Tuning an antibody against a HEPN domain protein

The target is a HEPN domain-containing protein from candidate division MSBL1, and the sequence here may be just one domain of it. The binder is an antibody Fv, made of heavy and light variable domains.

Target sequence: MDDLEELEFKDEESAFRTAKKLQKEAMKMLREGDIRNAAEKAWGTTLNAVRGAILAKRIAEPGDLEVSTGVSKNIREAVPENLVDEYFKRMGELHGACFYNGVCTGVERDIRRTGDIVRKFKEEARK

Starting antibody: VH: QVQLVQSGAEVKKPGASVKVSCKASGYDFLELFIHWVRQAPGQRPEWMGWIFVGSSLIKYSQKFQDRVNLTRDTSASTVFMELINLRFEDTAIYYCIRDVEFGPWGQGTLVTVSS VL: EIVLTQSPLSLPVTLGQPASISCRSSQDVYYKNAGNFLNWFQQRPGQSPRRLIYKASNRDSGVPDRFSGSGSGTDFTLRISRVEAEDIGVYYCMQTRDFPATFGQGTRLEIK

A model of the two together, with the target as the first chain:
């Protein structure tokens, strides 16, 4: 069973804690040469960072954010356009292209940069 | 309820182009991952490419990359597949398909290439 | 690219009896910790394909429990425990383990 969807994100703090855990897992998988699972974990990291920002701003309830559609509807109100663009870029490249379709060209850099992306979402959550 | 509605059947001459539309409803359009597949009469389905709407990330089958162009119109919640320099063997039903694992399929668009 | 070979290509069955369709891949479709990237589709006469099974063994939403998928690596089977009249059509396996996605030749299921 994939634990990504079952991880806790009741509030801002728990969402960012989950993101940190998933990023550690992503980096471990990347070091082991498991690029498709590393990409999916980095996507889960990104998703939970967005959940954290949305919850911090009280834009939606945790239940509304259980699926990506609920996150996608609310992200534009929570963060600047450049972070919205990053979220959708990662949905396409890490989740869709690499994990599900085996097209992983250039994704190692994006996986490694995920920590920086989490920090940017956390900064926005505080505003 | 997920729904993909494609444009109607088309008849084209060899050397012409066709542009098939696929309108999505029931989603946030920017999160859509859309495959395009064709099925010639009596043949297995053949993957042509995909587009991720949210970032305009596109991947083409090597067979089609010189002749196919995938685009989107966010204001109309529509993606398009254009195939140029049509040949008789391009006669097929063309499908758009939602989901990274080939979930819901559109109703199909018959493109007939005849002289 | 991965070639999928289905057998049989034509499958006449008696209503109420079981049916099995084989799909063999030219390369392993398993990916460590993610499973087998092999799906099954049903195409009823005059209709678009419908996904039945994803990741080799998971039934899609709304698919009757008489359909099941099994196998791993290079050998996969779709089973229908009791064939019903609405099961007539063509069945395809498809893989997304390696780019590009590819389909099997199809198996035409017909009632005797």
């Amino acid at each position: 069973m994939d634990d990504l969807e079952e991880l806790e994100f009741k509030d801002e703090e728990s969402a960012f804690r989950t993101a940190k855990k998933l990023q550690k897992e992503a980096m471990k998988m990347l070091r082991e040469g498991d690029i498709r699972n590393a990409a999916e974990k980095a996507w889960g990291t990104t998703l939970n960072a967005v959940r954290g920002a949305i919850l911090a701003k009280r834009i939606a309830e945790p239940g509304d954010l259980e699926v990506s559609t609920g996150v996608s509807k609310n992200i534009r109100e929570a963060v600047p356009e450049n972070l919205v663009d990053e979220y959708f870029k990662r949905m396409g490249e890490l989740h869709g292209a690499c994990f599900y379709n085996g097209v992983c060209t250039g994704v190692e850099r994006d996986i490694r940069r995920t920590g920086d992306i989490v920090r940017k979402f956390k900064e926005e959550a505080r505003k | 309820q997920v729904q993909l509605v494609q444009s109607g059947a088309e008849v084209k001459k060899p050397g012409a182009s066709v542009k098939v539309s696929c309108k999505a409803s029931g989603y946030d359009f920017l999160e859509l991952f859309i495959h395009w597949v064709r099925q010639a009469p009596g043949q297995r389905p053949e993957w042509m490419g995909w587009i991720f709407v949210g970032s305009s990330l596109i991947k083409y089958s090597q067979k089609f990359q010189d002749r196919v162009n995938l685009t989107r119109d966010t204001s109309a919640s529509t993606v398009f597949m254009e195939l140029i320099n049509l040949r008789f063997e391009d006669t097929a039903i063309y499908y758009c398909i939602r989901d990274v694992e080939f979930g819901p399929w559109g109703q199909g668009t018959l493109v007939t290439v005849s002289s | 690219e991965i070639v999928l070979t289905q057998s049989p290509l034509s499958l006449p069955v008696t209503l109420g009896q079981p049916a099995s369709i084989s799909c063999r891949s030219s390369q392993d479709v398993y990916y460590k910790n993610a499973g087998n990237f092999l799906n099954w589709f049903q195409q009823r006469p005059g209709q678009s394909p419908r996904r039945l099974i994803y990741k080799a063994s998971n039934r899609d939403s709304g698919v009757p429990d008489r359909f099941s998928g099994s196998g791993s690596g290079t050998d996969f089977t779709l089973r229908i425990s009791r064939v019903e009249a609405e099961d007539i059509g063509v069945y395809y396996c498809m893989q997304t383990r390696d780019f590009p996605a590819t389909f099997g030749q199809g198996t035409r299921l017909e009632i005797k």

The site is mostly helical. The heavy chain meets target T69 and S72 and a stretch from F88 to V103, while the light chain sits mainly around target D34, R36 and N37. Antibody residues are always marked heavy or light, and numbering runs sequentially along each chain, not by an antibody scheme.

All structures and effects on binding are a prediction model's guesses, presumably reasonable but not measured. Each design mutates the best one so far, called the parent.

Problem: What happens with heavy D to Q at position 28, F to K at 52 and E to W at 101? Heavy D28 grazes target S72 and K73, heavy F52 lies against target F88, M91 and G92, and heavy E101 touches target Y100.

Solution: The design ranks worse. Heavy Q28 reaches target D85 and F88, heavy K52 forms a salt bridge with target E93, and heavy W101 meets target H95 and Y100. But the antibody shifts, and heavy E31 loses its hydrogen bonds to target T69. The new contacts apparently do not repay those given up.

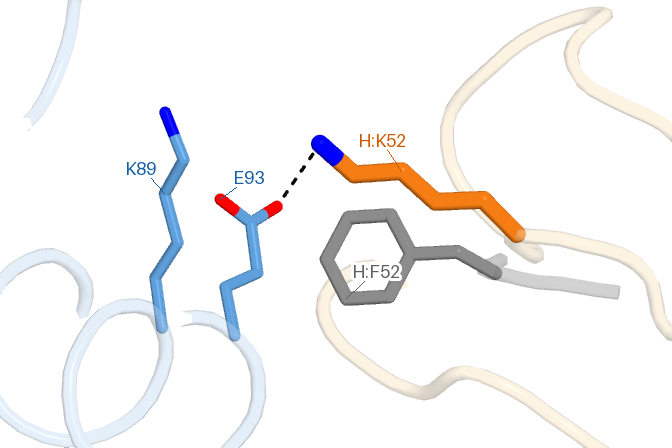
Heavy F to K at position 52 near target K89 and E93, with the old binder laid onto the new pose, the old side chain gray, the new one orange and target residues blue. Each close-up shows one of several predicted models, with close polar atoms joined by dashes; some don't hold up in repeat predictions, and the text doesn't count them.

Problem: How about heavy L to E at position 30 and V to P at 100? The leucine rests on target F88, the valine on target Y100.

Solution: Predicted affinity increases, and this becomes the parent. Both positions keep their partners, heavy E30 adds a salt bridge to target R76, and heavy D99 gains a hydrogen bond to target N101. The charge pair may help, and proline may stiffen its loop, but their shares cannot be separated.

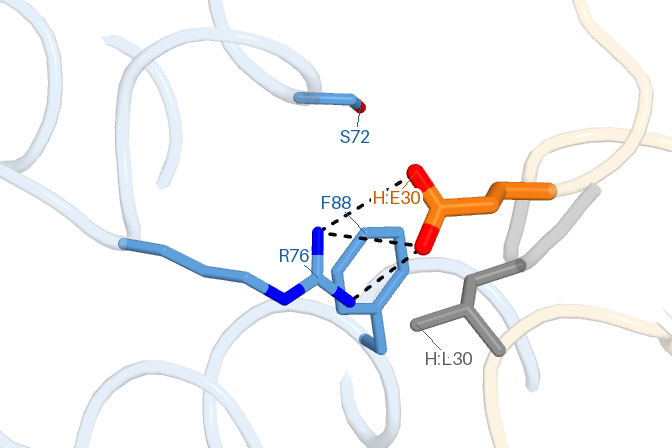
Heavy L to E at position 30, with target S72, R76 and F88.

Problem: What does light F to P at position 37 do? The phenylalanine leans on target R36.

Solution: The ranking is about the same, so the parent stays. Proline makes no lasting target contact, which suggests the phenylalanine contributes little.

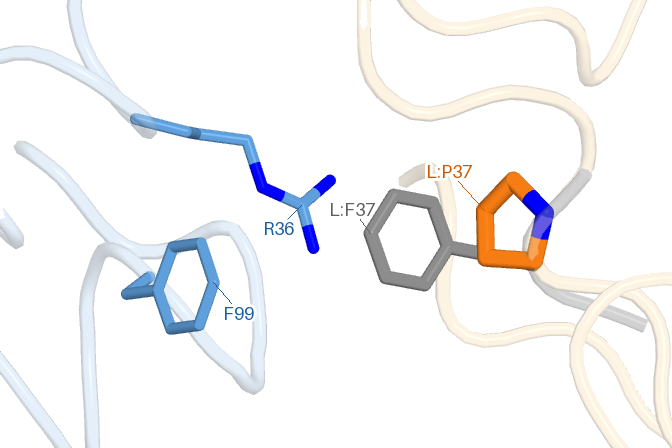
Light F to P at position 37, with target R36 and F99.

Problem: What follows from heavy Y to V at position 27, heavy L to K at 57 and light F to Y at 37? Heavy Y27 has no consistent partner, heavy L57 covers target G92 and E93, and light F37 touches target R36.

Solution: This is expected to be a far weaker binder. The antibody cannot be placed reliably on the target, so no contacts explain the drop or single out a mutation.

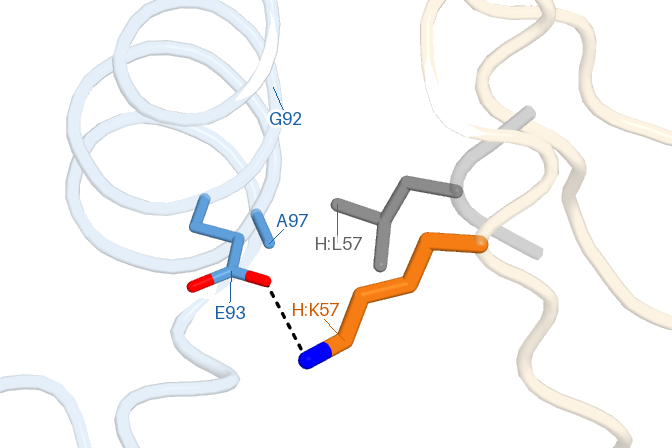
Heavy L to K at position 57, with target G92, E93 and A97.

Problem: How does heavy S to K at position 55 fare alone? The small serine sits against target F88.

Solution: The mutation is expected to hurt. Lysine keeps that contact and adds a salt bridge to target D85, so the contacts do not explain the result. Perhaps immobilizing a long side chain and stripping its water costs more than the bridge returns.

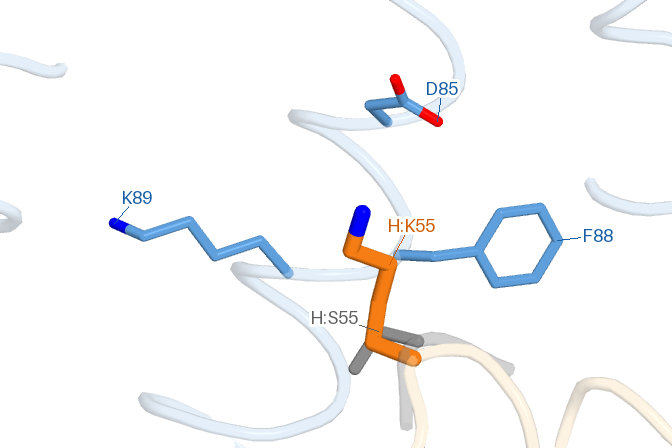
Heavy S to K at position 55, with target D85, F88 and K89.

Problem: What about heavy E to M at position 30, E to Y at 31 and W to N at 50? Heavy E30 pairs with target R76 and touches F88. Heavy E31 hydrogen-bonds to target S68, T69 and S72 and touches M91, while heavy W50 rests on target A97.

Solution: Predicted affinity decreases sharply. In a shifted pose, heavy M30 has no stable partner, heavy Y31 lies on target F88, and heavy N50 only brushes target A97 and V103. Losing several anchors at once is the likely cause.

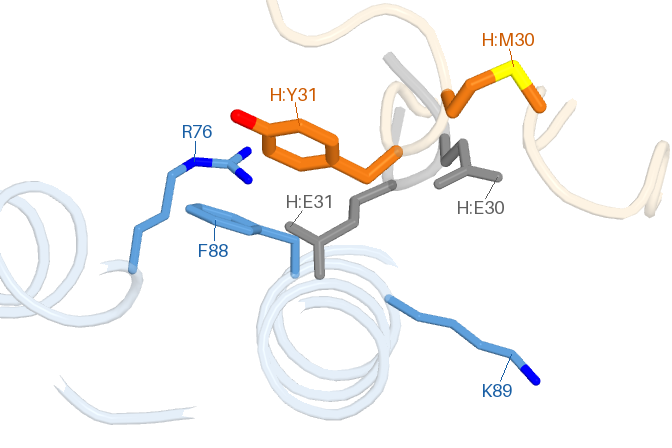
Heavy E to Y at position 31 and E to M at 30, with target R76, F88 and K89 and the old binder laid onto the new pose.

Problem: What comes of heavy E to L at position 30, light Y to F at 31 and light F to M at 37? Heavy E30 contacts target R76 and F88. Light Y31 hydrogen-bonds to target D34 and the backbone of I35 and R36, and both light rings touch target R36.

Solution: It ranks worse than the parent. Heavy L30 keeps only target F88, light F31 meets target R36 and F99 without hydrogen bonds, and light M37 loses steady contact. The missing polar interactions probably matter, though none is tested alone.

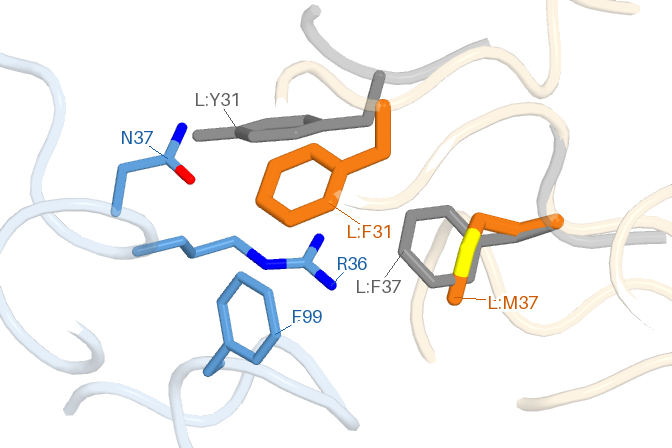
Light Y to F at position 31 and F to M at 37, with target R36, N37 and F99 and the old binder laid onto the new pose.

Problem: What is the effect of heavy F to L at position 52? The ring spans target F88, M91 and G92.

Solution: This single mutation is expected to hurt badly. Leucine reaches only target G92, and heavy E31 loses contacts with target T69 and S72. Glycine leaves the helix surface exposed, and a broad, flat ring seems able to cover it while reaching the hydrophobic neighbors. Lysine at this position misses those neighbors too.

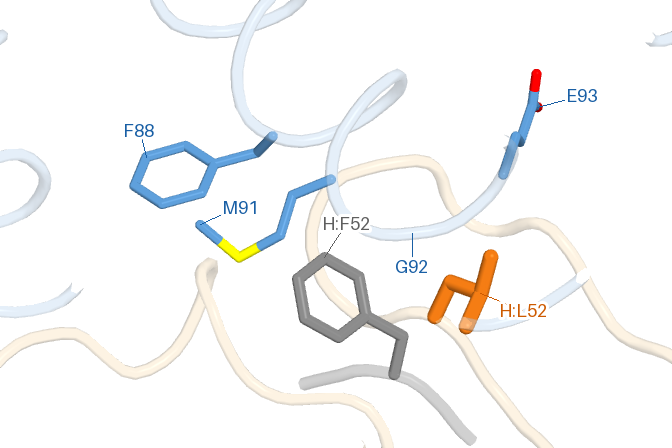
Heavy F to L at position 52, with target F88, M91, G92 and E93.

Problem: Where do heavy K to W at position 59 and light Y to D at 31 lead? The lysine touches target V103, and the tyrosine hydrogen-bonds along target D34 to R36.

Solution: Predicted affinity is essentially unchanged, and the parent stays. Heavy W59 still touches target V103. Light D31 sits near the like-charged target D34 but hydrogen-bonds to target N37. Gains and losses may cancel, and the tyrosine appears replaceable in this combination.

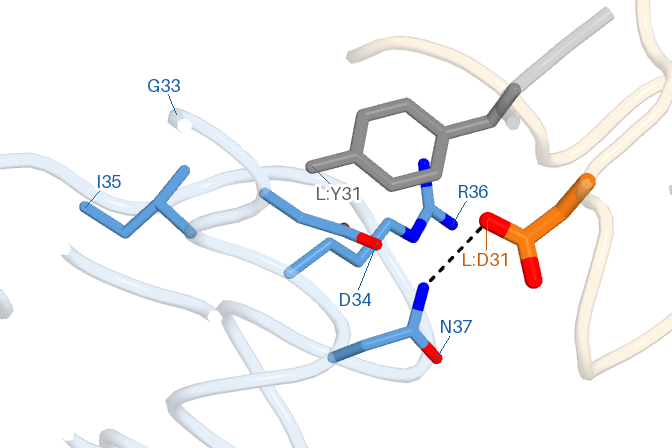
Light Y to D at position 31, with target G33 through N37.

Problem: What if heavy P to V at position 100 comes with light T to D at 96? The proline lies on target Y100, and the threonine skims target R36, Y100, N101 and G102.

Solution: The pair ranks far worse. Heavy V100 still meets target Y100 and light D96 remains at the fringe, so the contacts offer little explanation. A looser loop or a poorly accommodated charge could be responsible.

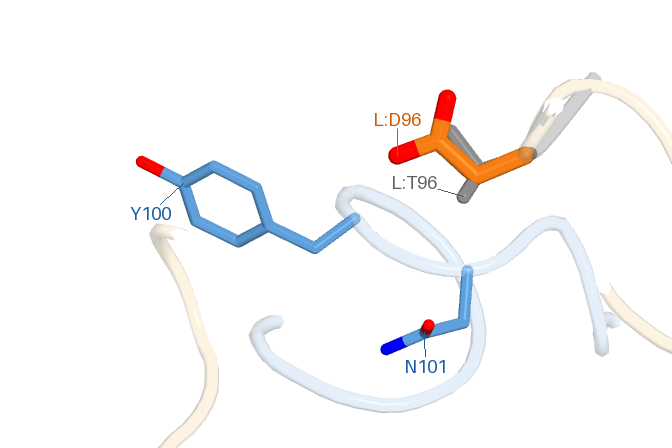
Light T to D at position 96, with target Y100 and N101.

Problem: How does heavy E to L at position 31 turn out? The glutamate lies against target S68, T69, S72 and M91, hydrogen-bonding to all but the methionine.

Solution: The design is expected to be a stronger binder and becomes the parent. Leucine touches the same residues without hydrogen bonds. It likely fills the space without the cost of burying a charge. Shape may matter too, since the tyrosine tried here with other mutations ends up elsewhere.

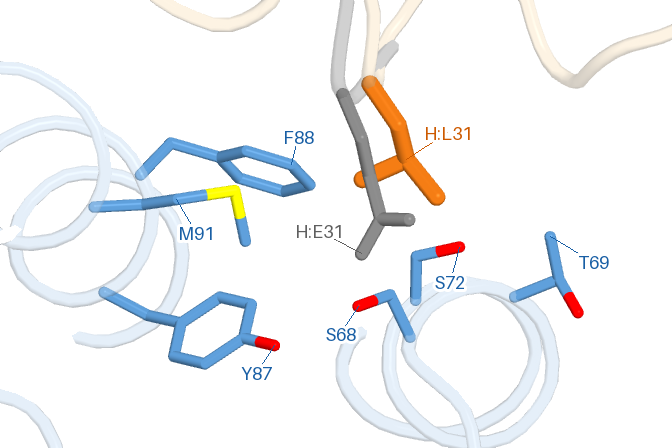
Heavy E to L at position 31, with target S68, T69, S72, Y87, F88 and M91.

Problem: What results from heavy W to F at position 50, L to F at 57 and D to N at 99? Heavy W50 now covers target G92, G96 and A97, heavy L57 touches target G92 and E93, and heavy D99 hydrogen-bonds to target N101.

Solution: The design ranks level with the parent and is not kept. Heavy F50 meets target A97 and V103, heavy F57 meets target E93 and A97, and heavy N99 preserves the hydrogen bond. These fairly conservative swaps seem to trade comparable contacts.

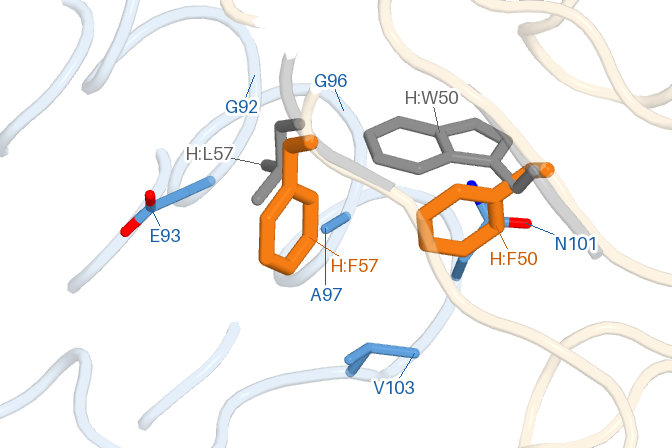
Heavy W to F at position 50 and L to F at 57, with target G92, E93, G96, A97, N101 and V103.

Problem: What about heavy S to G at position 56, light A to S at 34 and light F to W at 37? Heavy S56 has no regular partner, light A34 grazes target N37 and F99, and light F37 touches target R36.

Solution: Together they are expected to help, and all are carried forward. Light S34 hydrogen-bonds to target N37, and light W37 spreads across target R36, F99 and Y100, while heavy G56 stays out of contact. The larger ring and new bond are plausible contributors, though neither is isolated.

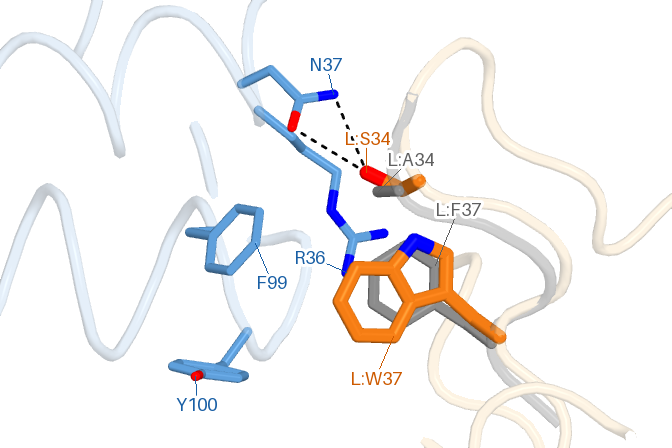
Light F to W at position 37 and A to S at 34, with target R36, N37, F99 and Y100.

Problem: What does heavy D to E at position 28 bring? The aspartate hydrogen-bonds to target S72.

Solution: Predicted affinity holds steady, and the parent is retained. The longer glutamate only brushes target T69 and S72, so that hydrogen bond is probably worth little.

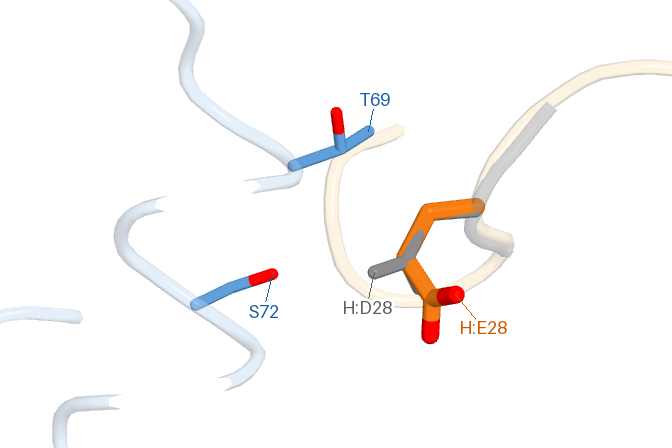
Heavy D to E at position 28, with target T69 and S72.

Problem: How does light S to Q at position 34 compare? The serine hydrogen-bonds to target N37.

Solution: It ranks about the same, so serine stays. Glutamine keeps the bond and reaches target F99, but neighboring light residues lose contacts with target D34, I35 and R36, which may offset the gain.

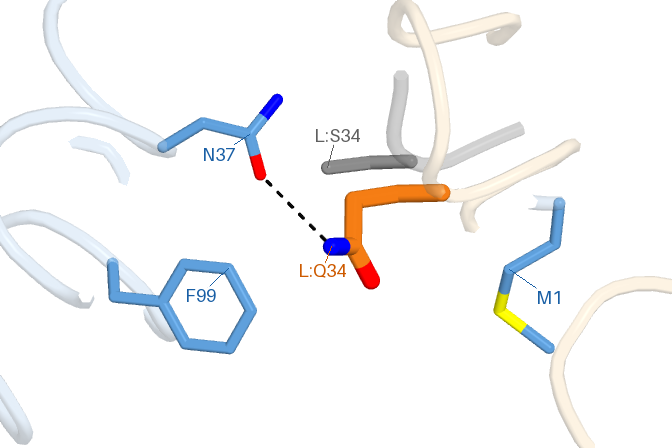
Light S to Q at position 34, with target M1, N37 and F99.

The best design carries heavy E30, L31, G56 and P100 with light S34 and W37. It ranks far better than the start, and its interface is predicted with confidence.

Final antibody: VH: QVQLVQSGAEVKKPGASVKVSCKASGYDFELLFIHWVRQAPGQRPEWMGWIFVGSGLIKYSQKFQDRVNLTRDTSASTVFMELINLRFEDTAIYYCIRDPEFGPWGQGTLVTVSS VL: EIVLTQSPLSLPVTLGQPASISCRSSQDVYYKNSGNWLNWFQQRPGQSPRRLIYKASNRDSGVPDRFSGSGSGTDFTLRISRVEAEDIGVYYCMQTRDFPATFGQGTRLEIK

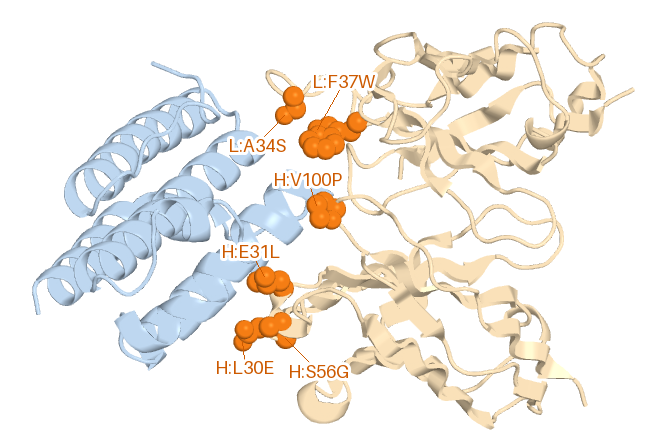
The whole final complex, with the target pale blue, the antibody pale orange and side chains that differ from the start as orange spheres.

So what does this target want? The predictions favor a hydrophobic cover over target F88 to A97, supplied by heavy F33, W50, F52 and L57, with the clearest evidence for an aromatic ring at heavy 52. Beside it, they prefer leucine to glutamate at heavy 31. With less certainty, because these arrive in groups, they favor glutamate at heavy 30 facing target R76, proline at heavy 100 on target Y100, a hydrogen-bonding side chain at light 34 for target N37, and tryptophan at light 37 across target R36, F99 and Y100.

They argue against giving up the ring at heavy 52, placing lysine at heavy 55, or replacing heavy 30, 31 and 50 in ways that abandon their contacts. A new salt bridge or hydrogen bond does not guarantee higher predicted affinity, so the safer course is to preserve the hydrophobic center and build around it.